# Reading a minibinder's interface with a YdhG-like protein

The starting design is a helical minibinder of 91 residues that lies against the strands and loops of its target, a YdhG-like domain-containing protein.

Target: MENSIINPLQHYYEKQETATRECLLALKSIVLSVDENIVYKRKYQIPFFCYNELNLGFLWVHRKKIIVGFVEDKRFSSFNVERKKHSITTLEVNPLDDIPVDEIKQAFRQLITKYKH

Starting design: QNVFETVMQVGLLMEELEGANPREAVVILREAIQILKGLKRSGLGTDPMSYNIYRHSYRVLERALRRMPGNPEVRRLAREARRLAEQLLAQ

Structure prediction before any mutation:
């Protein structure tokens, strides 16, 4: 009966070069460490992070770099007083360089603060 | 980088469209059409993740057409957005 628990992103990590895979796994740990309520999932075949069903961020490997995405999901402002666009900003991480851990954590903390209200 | 962010906006708009009422859907669809037209003209966004978003968009747009059959403006806009997504998938 034991169908394995399928990790939907296992192939995504396994297909990467070693430095890129290790950097991705480090980034995943960094993002998850920001708040216990961050949910890790697959969207569009890449790693995504959500907070209370609102989009928070993603990790996208493009041309041997990792794009760390920061998403301000406009659905947290659910009333039509003012229609805002989703805000997407990015940070490029070279797997061979040091990860800017504090900058990444601070950016996600700021988004989560907005979502809590 | 900017092309990727533009394609991601389409994906986020499709999530918003899934729960939208007809008035909201008109606004969302107009925004999506503007972005999809720009993507088509640029010929960029041909990576596998972009195609995953275009495919998702096509399916959401088909559902929107079925979900709101009595609203002519939504139907017209959804058909236009679907046509654009189909063209992007065919690149």
């Amino acid at each position: 009966m034991e169908n394995s628990i399928i990790n939907p992103l296992q192939h995504y990590y396994e297909k990467q070069e070693t430095a890129t895979r290790e950097c991705l796994l480090a980034l995943k740990s960094i993002v998850l460490s920001v708040d216990e309520n961050i949910v890790y999932k697959r969207k569009y075949q890449i790693p995504f992070f959500c907070y209370n069903e609102l989009n928070l961020g993603f990790l996208w490997v493009h041309r041997k770099k990792i794009i760390v995405g920061f998403v301000e999901d406009k659905r947290f402002s659910s009333f039509n007083v003012e229609r805002k666009k989703h805000s997407i900003t990015t940070l490029e991480v070279n797997p061979l360089d040091d990860i800017p851990v504090d900058e990444i954590k601070q950016a996600f903390r700021q988004l989560i603060t907005k979502y809590k209200h | 980088q900017n092309v990727f962010e533009t394609v991601m906006q389409v994906g986020l708009l499709m999530e918003e469209l899934e729960g939208a009422n007809p008035r909201e859907a008109v606004v969302i669809l107009r925004e999506a059409i503007q972005i999809l037209k720009g993507l088509k003209r640029s010929g960029l966004g041909t990576d596998p993740m972009s195609y995953n978003i275009y495919r998702h968009s096509y399916r959401v747009l088909e559902r929107a057409l079925r979900r709101m059959p009595g609203n002519p403006e939504v139907r017209r806009l959804a058909r236009e957005a679907r046509r654009l997504a189909e063209q992007l998938l065919a690149q």

The binder's first helix sets Phe4, Met8 and Leu12 against a largely hydrophobic surface, while its third helix meets the target's Tyr44, Ile46 and Trp60. All structures and outcomes here are model predictions, not experimental results. Each round alters the best design so far, called the reference.

## The Ile88 strand and the Trp60 patch

Round 1. How would you characterise the effect of E5W on binding?

Result: Unfavourable; predicted binding suffers. The binder's Glu5 rests on target Ile88, and Trp5 reaches Thr90 as well. Elsewhere, however, binder Gln9 stops packing against target His86, and binder Asn52 loses its hydrogen bond to the target's Tyr44 backbone.

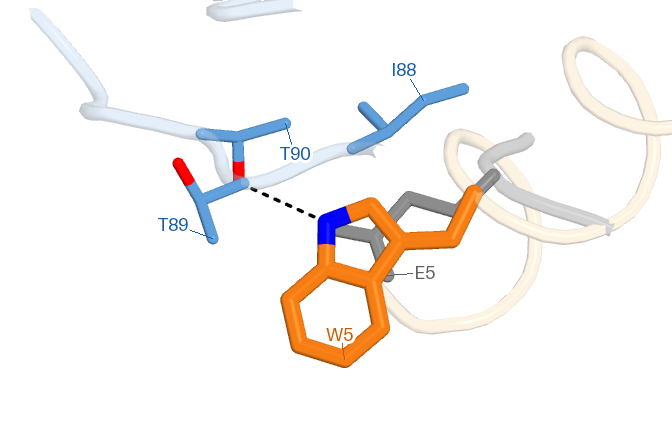
E5W, with the old side chain gray, the new one orange, and target Ile88, Thr89 and Thr90 blue. The close-ups each come from a single predicted structure, whose polar contacts are dashed; the description keeps to bonds found in a majority of the models.

Round 2. Is L12Y a tighter or a looser binder than the reference?

Result: Much looser, as modelled. The binder's Leu12 nestles among target Asn55, Val71, His86 and Ile88. With tyrosine, the binder cannot be placed reliably, which suggests that a large ring with a polar tip fits poorly here.

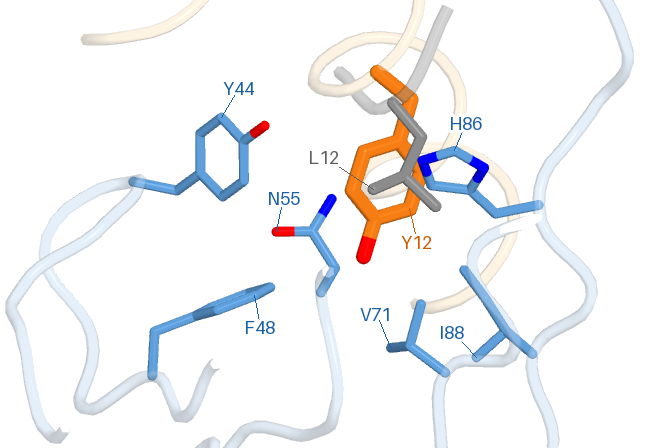
L12Y with target Asn55, Val71, His86 and Ile88.

Round 3. Would you call M49T a gain or a loss?

Result: A predicted gain, and the new reference. The binder's Met49 lies against target Ile46 and Trp60. The smaller threonine keeps the Ile46 contact and hydrogen-bonds to Trp60, so a compact polar group may suit this spot.

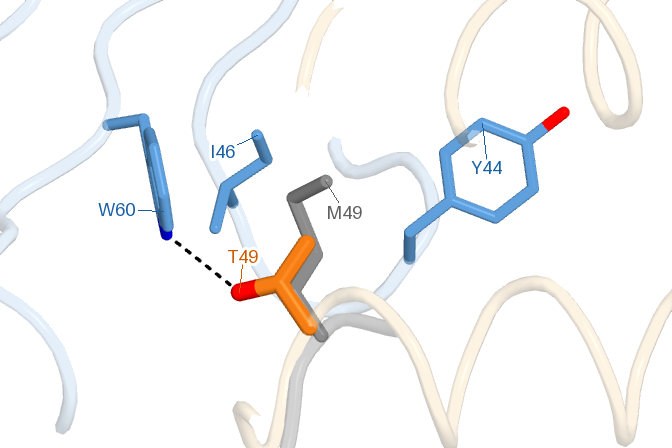
M49T beside target Ile46 and Trp60.

Round 4. Which binds more strongly, E5Y/L12Y or the reference?

Result: The reference, by a wide computed margin. Its Glu5 now hydrogen-bonds to target Thr90, and its Leu12 sits as before. The variant has no dependable placement, echoing L12Y alone.

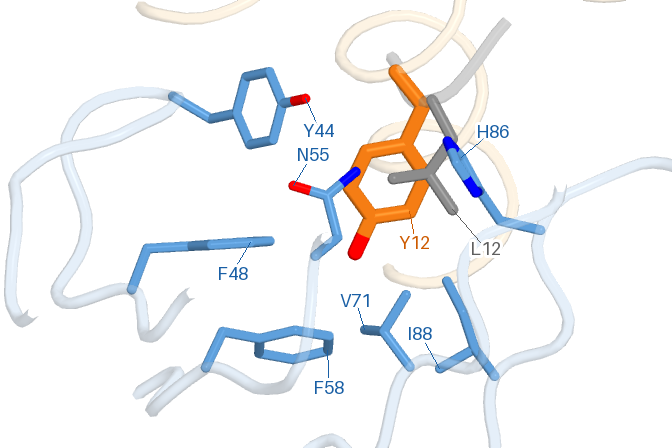
L12Y amid target Phe48, Val71, His86 and Ile88.

## The first helix along the target's strands

Round 5. Up, down or flat: where does F4Y/L13Y take binding?

Result: Sharply up in the prediction, and both changes carry forward. The binder's Phe4 touches target Phe58 and Trp60, whereas Tyr4 meets Trp60, His62 and Ile67 and hydrogen-bonds to His62. Binder Leu13 only grazes the target, while Tyr13 rests against its Lys85 and His86. This round alone cannot divide the credit.

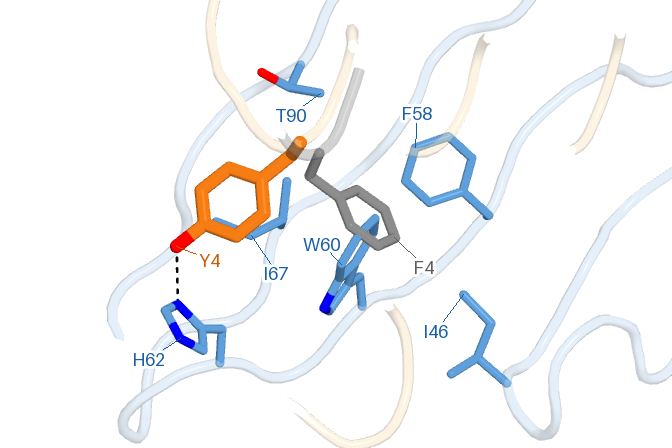
F4Y with target Phe58, Trp60, His62 and Ile67.

Round 6. Does Y4F outperform the reference?

Result: No, it is predicted to underperform. Without its hydroxyl, the ring returns to target Phe58 and Trp60, giving up His62 and Ile67. This single change shows that the binder's Tyr4 contributes in its own right.

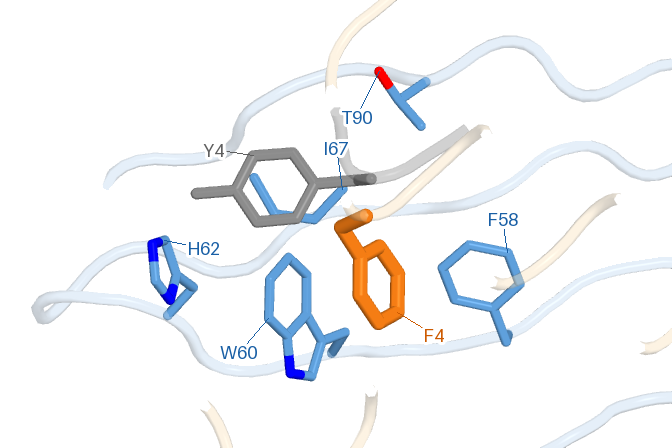
Y4F with target Phe58, Trp60 and His62.

Round 7. What is the effect of M8I/L12Q?

Result: Very unfavourable for modelled binding. Binder Ile8 loses methionine's contact with target Phe48, and Gln12 trades target Val71 and Ile88 for Tyr44 and Lys85. Binder Glu5 also lets go of target Thr90. A shorter, branched residue and a polar one probably cover this hydrophobic surface poorly, though their effects are not separated.

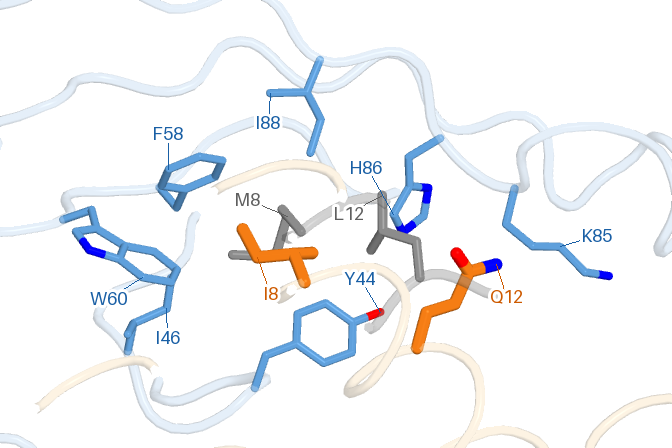
M8I/L12Q with target Tyr44, Phe58, His86 and Ile88.

Round 8. Does Y4F/E15K bind more tightly or more loosely?

Result: More loosely, by prediction. Binder Phe4 keeps the ring's packing but loses the hydrogen bond to target His62. Binder Lys15 touches target Lys43 and Tyr44, forfeiting glutamate's salt bridge to Lys43 and hydrogen bond to Asn55. Since Y4F loses ground alone, the cost of the charge reversal is uncertain.

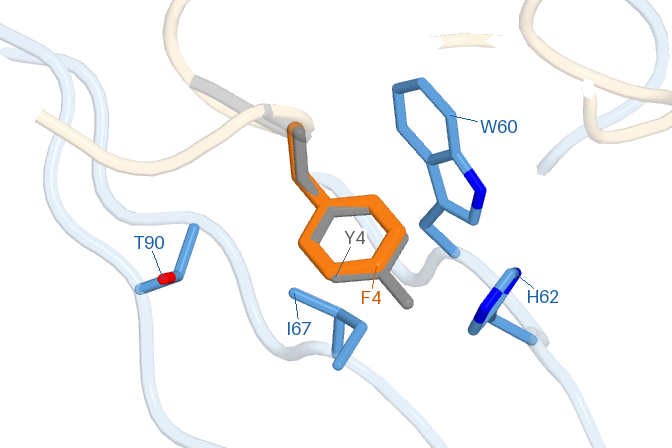
Y4F beside target Trp60, His62 and Ile67.

## Around Thr90 and the binder's loops

Round 9. Is E5Y a gain or a loss, in your view?

Result: A large predicted loss. The binder's Glu5 lies along target Ile88, Thr89 and Thr90, hydrogen-bonding to both the backbone and side chain of Thr90. Tyrosine retains only Ile88. A carboxylate can accept several hydrogen bonds at once, an arrangement the ring seems unable to replace.

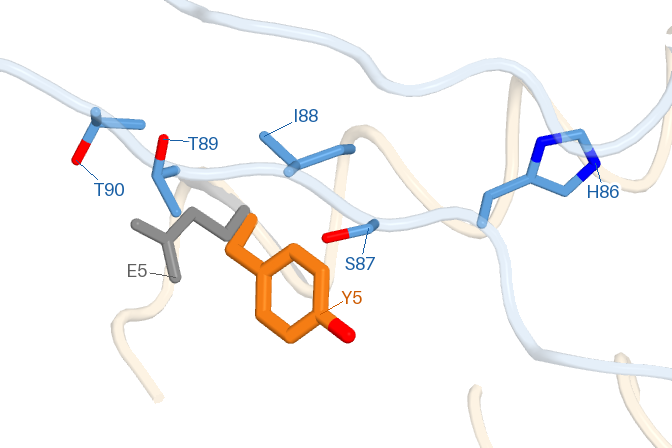
E5Y alongside target Ile88, Thr89 and Thr90.

Round 10. How does N2T rank against the reference?

Result: They look equivalent in the model, so the reference stays. Binder Asn2 hydrogen-bonds to target Thr90, which threonine merely brushes. This bond from the chain's end appears dispensable.

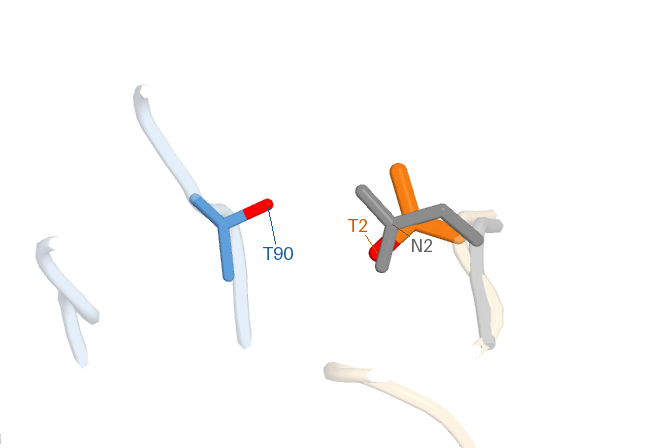
N2T near target Thr90.

Round 11. Does Q1W/D47L send binding up or down, or leave it flat?

Result: Down, as computed. Binder Gln1 hardly reaches the target, and tryptophan finds no lasting contact. Binder Leu47 still touches target Trp60 and His62 but lacks aspartate's hydrogen bond to Trp60. Either change could be responsible.

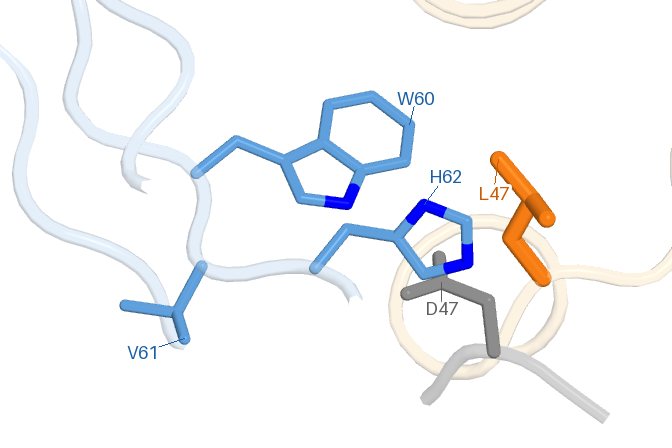
D47L with target Trp60 and His62.

## The centre of the interface and its flanks

Round 12. Does M8Y/S50F outperform the reference?

Result: No, it is predicted to fall far short. The binder's Met8 fits among target Tyr44, Phe48, Phe58, Trp60 and Ile88, while its Ser50 skims Trp60. The variant yields no trustworthy bound structure, so crowding by the added rings is only a plausible guess.

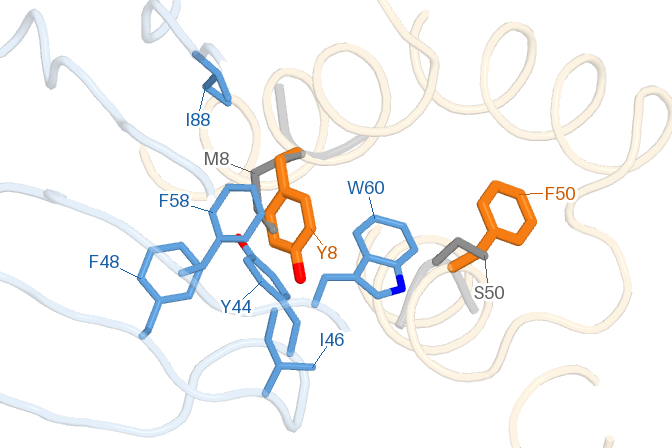
M8Y/S50F with target Tyr44, Phe48, Phe58 and Trp60.

Round 13. How would you describe the effect of G11V/L12I?

Result: Strongly unfavourable for predicted binding. The backbone of binder Gly11 hydrogen-bonds to target Tyr44, whereas valine simply packs there. Binder Ile12 keeps target Val71 but loses His86 and Ile88. The binder's Glu16 salt bridge to target Lys74 and its Asn52 hydrogen bond to Tyr44 also go. Branching close to the backbone may keep the helix from seating.

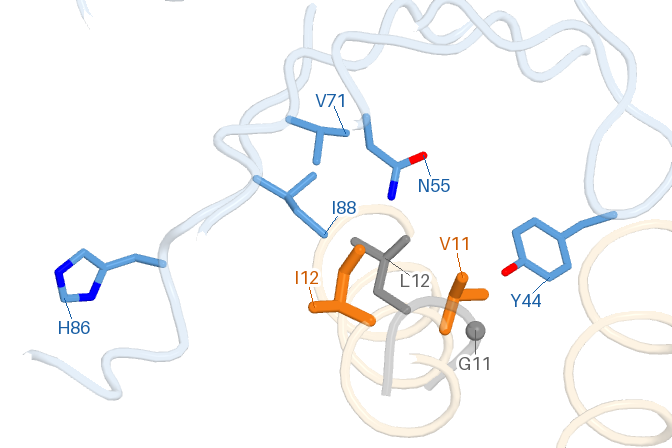
G11V/L12I with target Tyr44, Val71, His86 and Ile88.

Round 14. Is E5A/D47V tighter or looser than the reference?

Result: Looser, in the model. Binder Ala5 reaches only target Ile88, losing both bonds to Thr90. Binder Val47 stays against target Trp60 and His62 without a hydrogen bond. Both changes remove polar contacts, and neither can be singled out.

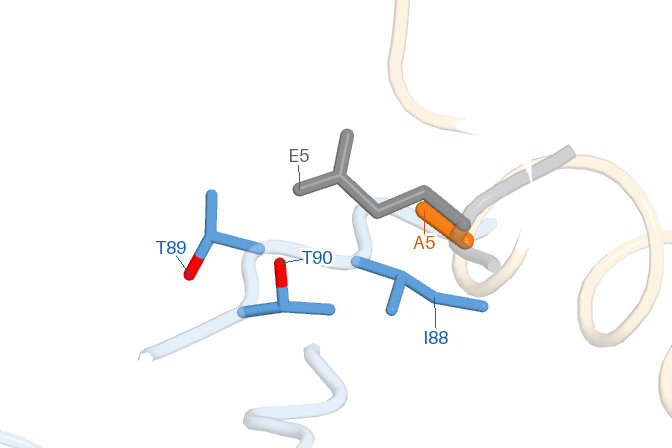
E5A beside target Ile88, Thr89 and Thr90.

Round 15. Would you expect a gain or a loss from D47M?

Result: Seemingly neither; the prediction is a wash, and the reference stays. Methionine preserves the packing against target Trp60 and His62, so aspartate's bond to Trp60 looks replaceable. Binder Tyr4 also loses its bond to His62, a caution against explaining tyrosine's advantage by that bond alone.

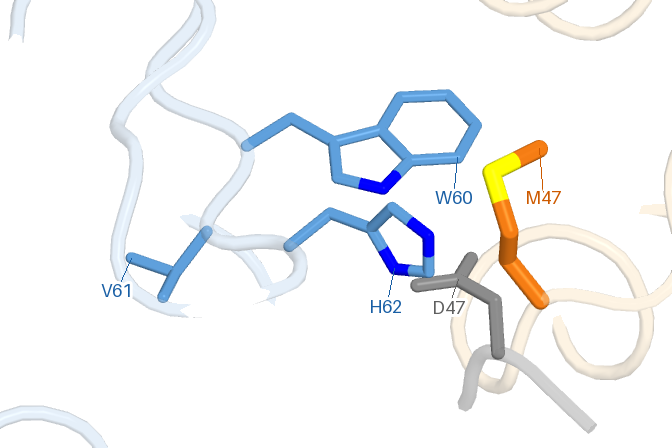
D47M with target Trp60 and His62.

Round 16. Which is the stronger binder, Y4F/L12F or the reference?

Result: The reference, as modelled. Binder Phe12 keeps leucine's partners and adds target Phe48 and Asn55, yet the hydrogen bonds from binder positions 4 and 5 to target His62 and Thr90 disappear. The decline resembles that of Y4F alone, so position 12 may tolerate phenylalanine better than tyrosine.

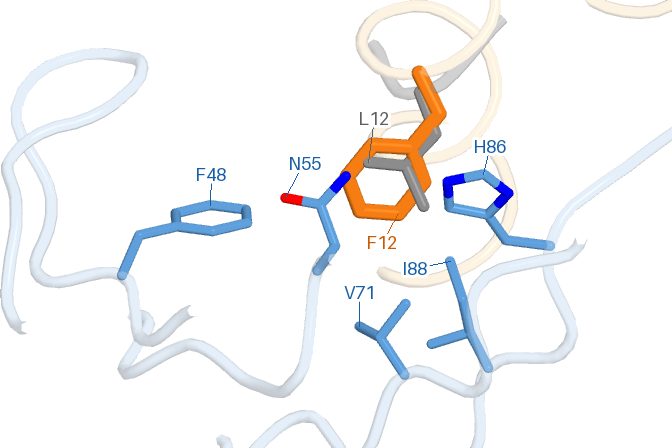
L12F among target Phe48, Asn55, Val71 and Ile88.

## The Lys85 loop and the neighbouring strands

Round 17. Up, down or flat for Y13L/Q34R?

Result: Up, by prediction, and this becomes the reference. Binder Leu13 only brushes the target's Lys85 and His86, where tyrosine packed. Binder Gln34 has no stable contact, and arginine brings a positive charge near the likewise positive Lys85. These contacts do not explain the gain.

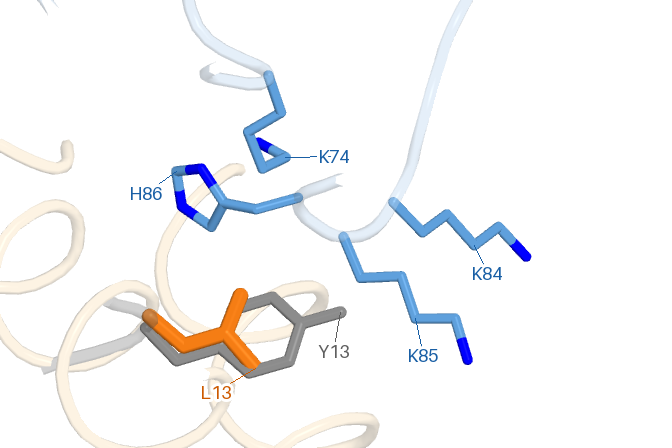
Y13L near target Lys74, Lys84, Lys85 and His86.

Round 18. Does L12Y/T49Y outperform the reference?

Result: No, its computed binding is far poorer. Binder Tyr12 leaves leucine's place among target Phe48, Val71, His86 and Ile88, scarcely reaching Tyr44 and Asn55. Binder Tyr49 keeps threonine's contacts with target Ile46 and Trp60, and also touches the target's own Tyr12 and hydrogen-bonds to its Lys15. The outcome matches L12Y alone, leaving the effect of T49Y unclear.

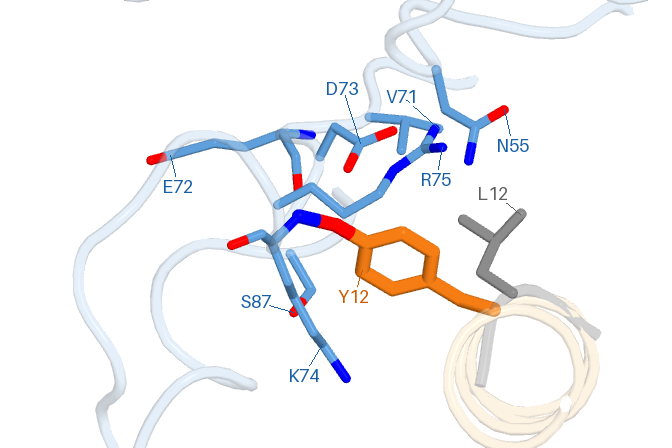
L12Y with target Asn55, Val71 and Lys74.

## What the target wants

The best design overall comes from round 17. It carries F4Y/Q34R/M49T and is predicted to bind far better than the start, with a confidently modelled interface.

Final design: QNVYETVMQVGLLMEELEGANPREAVVILREAIRILKGLKRSGLGTDPTSYNIYRHSYRVLERALRRMPGNPEVRRLAREARRLAEQLLAQ

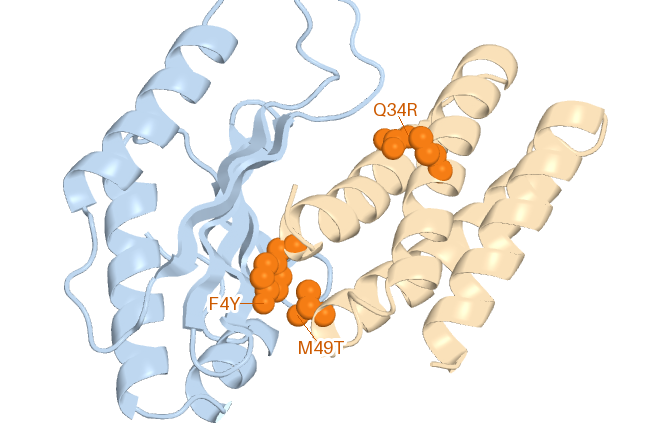
The final complex, with the target pale blue, the binder pale orange and the side chains that differ from the start as orange spheres.

The predictions favour a first helix with tyrosine at position 4, against target Trp60 and His62, and glutamate at 5, hydrogen-bonded to target Thr90. At the hydrophobic centre they favour the binder's flexible Met8, tiny Gly11 and aliphatic Leu12, although positions 8 and 11 are changed only alongside others. Binder Glu15 and Glu16 complement target Lys43 and Lys74.

Beyond that helix, the predictions prefer threonine to methionine at binder position 49 and accept aspartate or methionine at 47, while Arg34 has support only together with Leu13. They disfavour large aromatics at 5, tyrosine at 12, and paired changes that bring rings or branching near the backbone into the centre. Added contacts alone are no promise of better predicted binding, especially when existing ones are lost in exchange.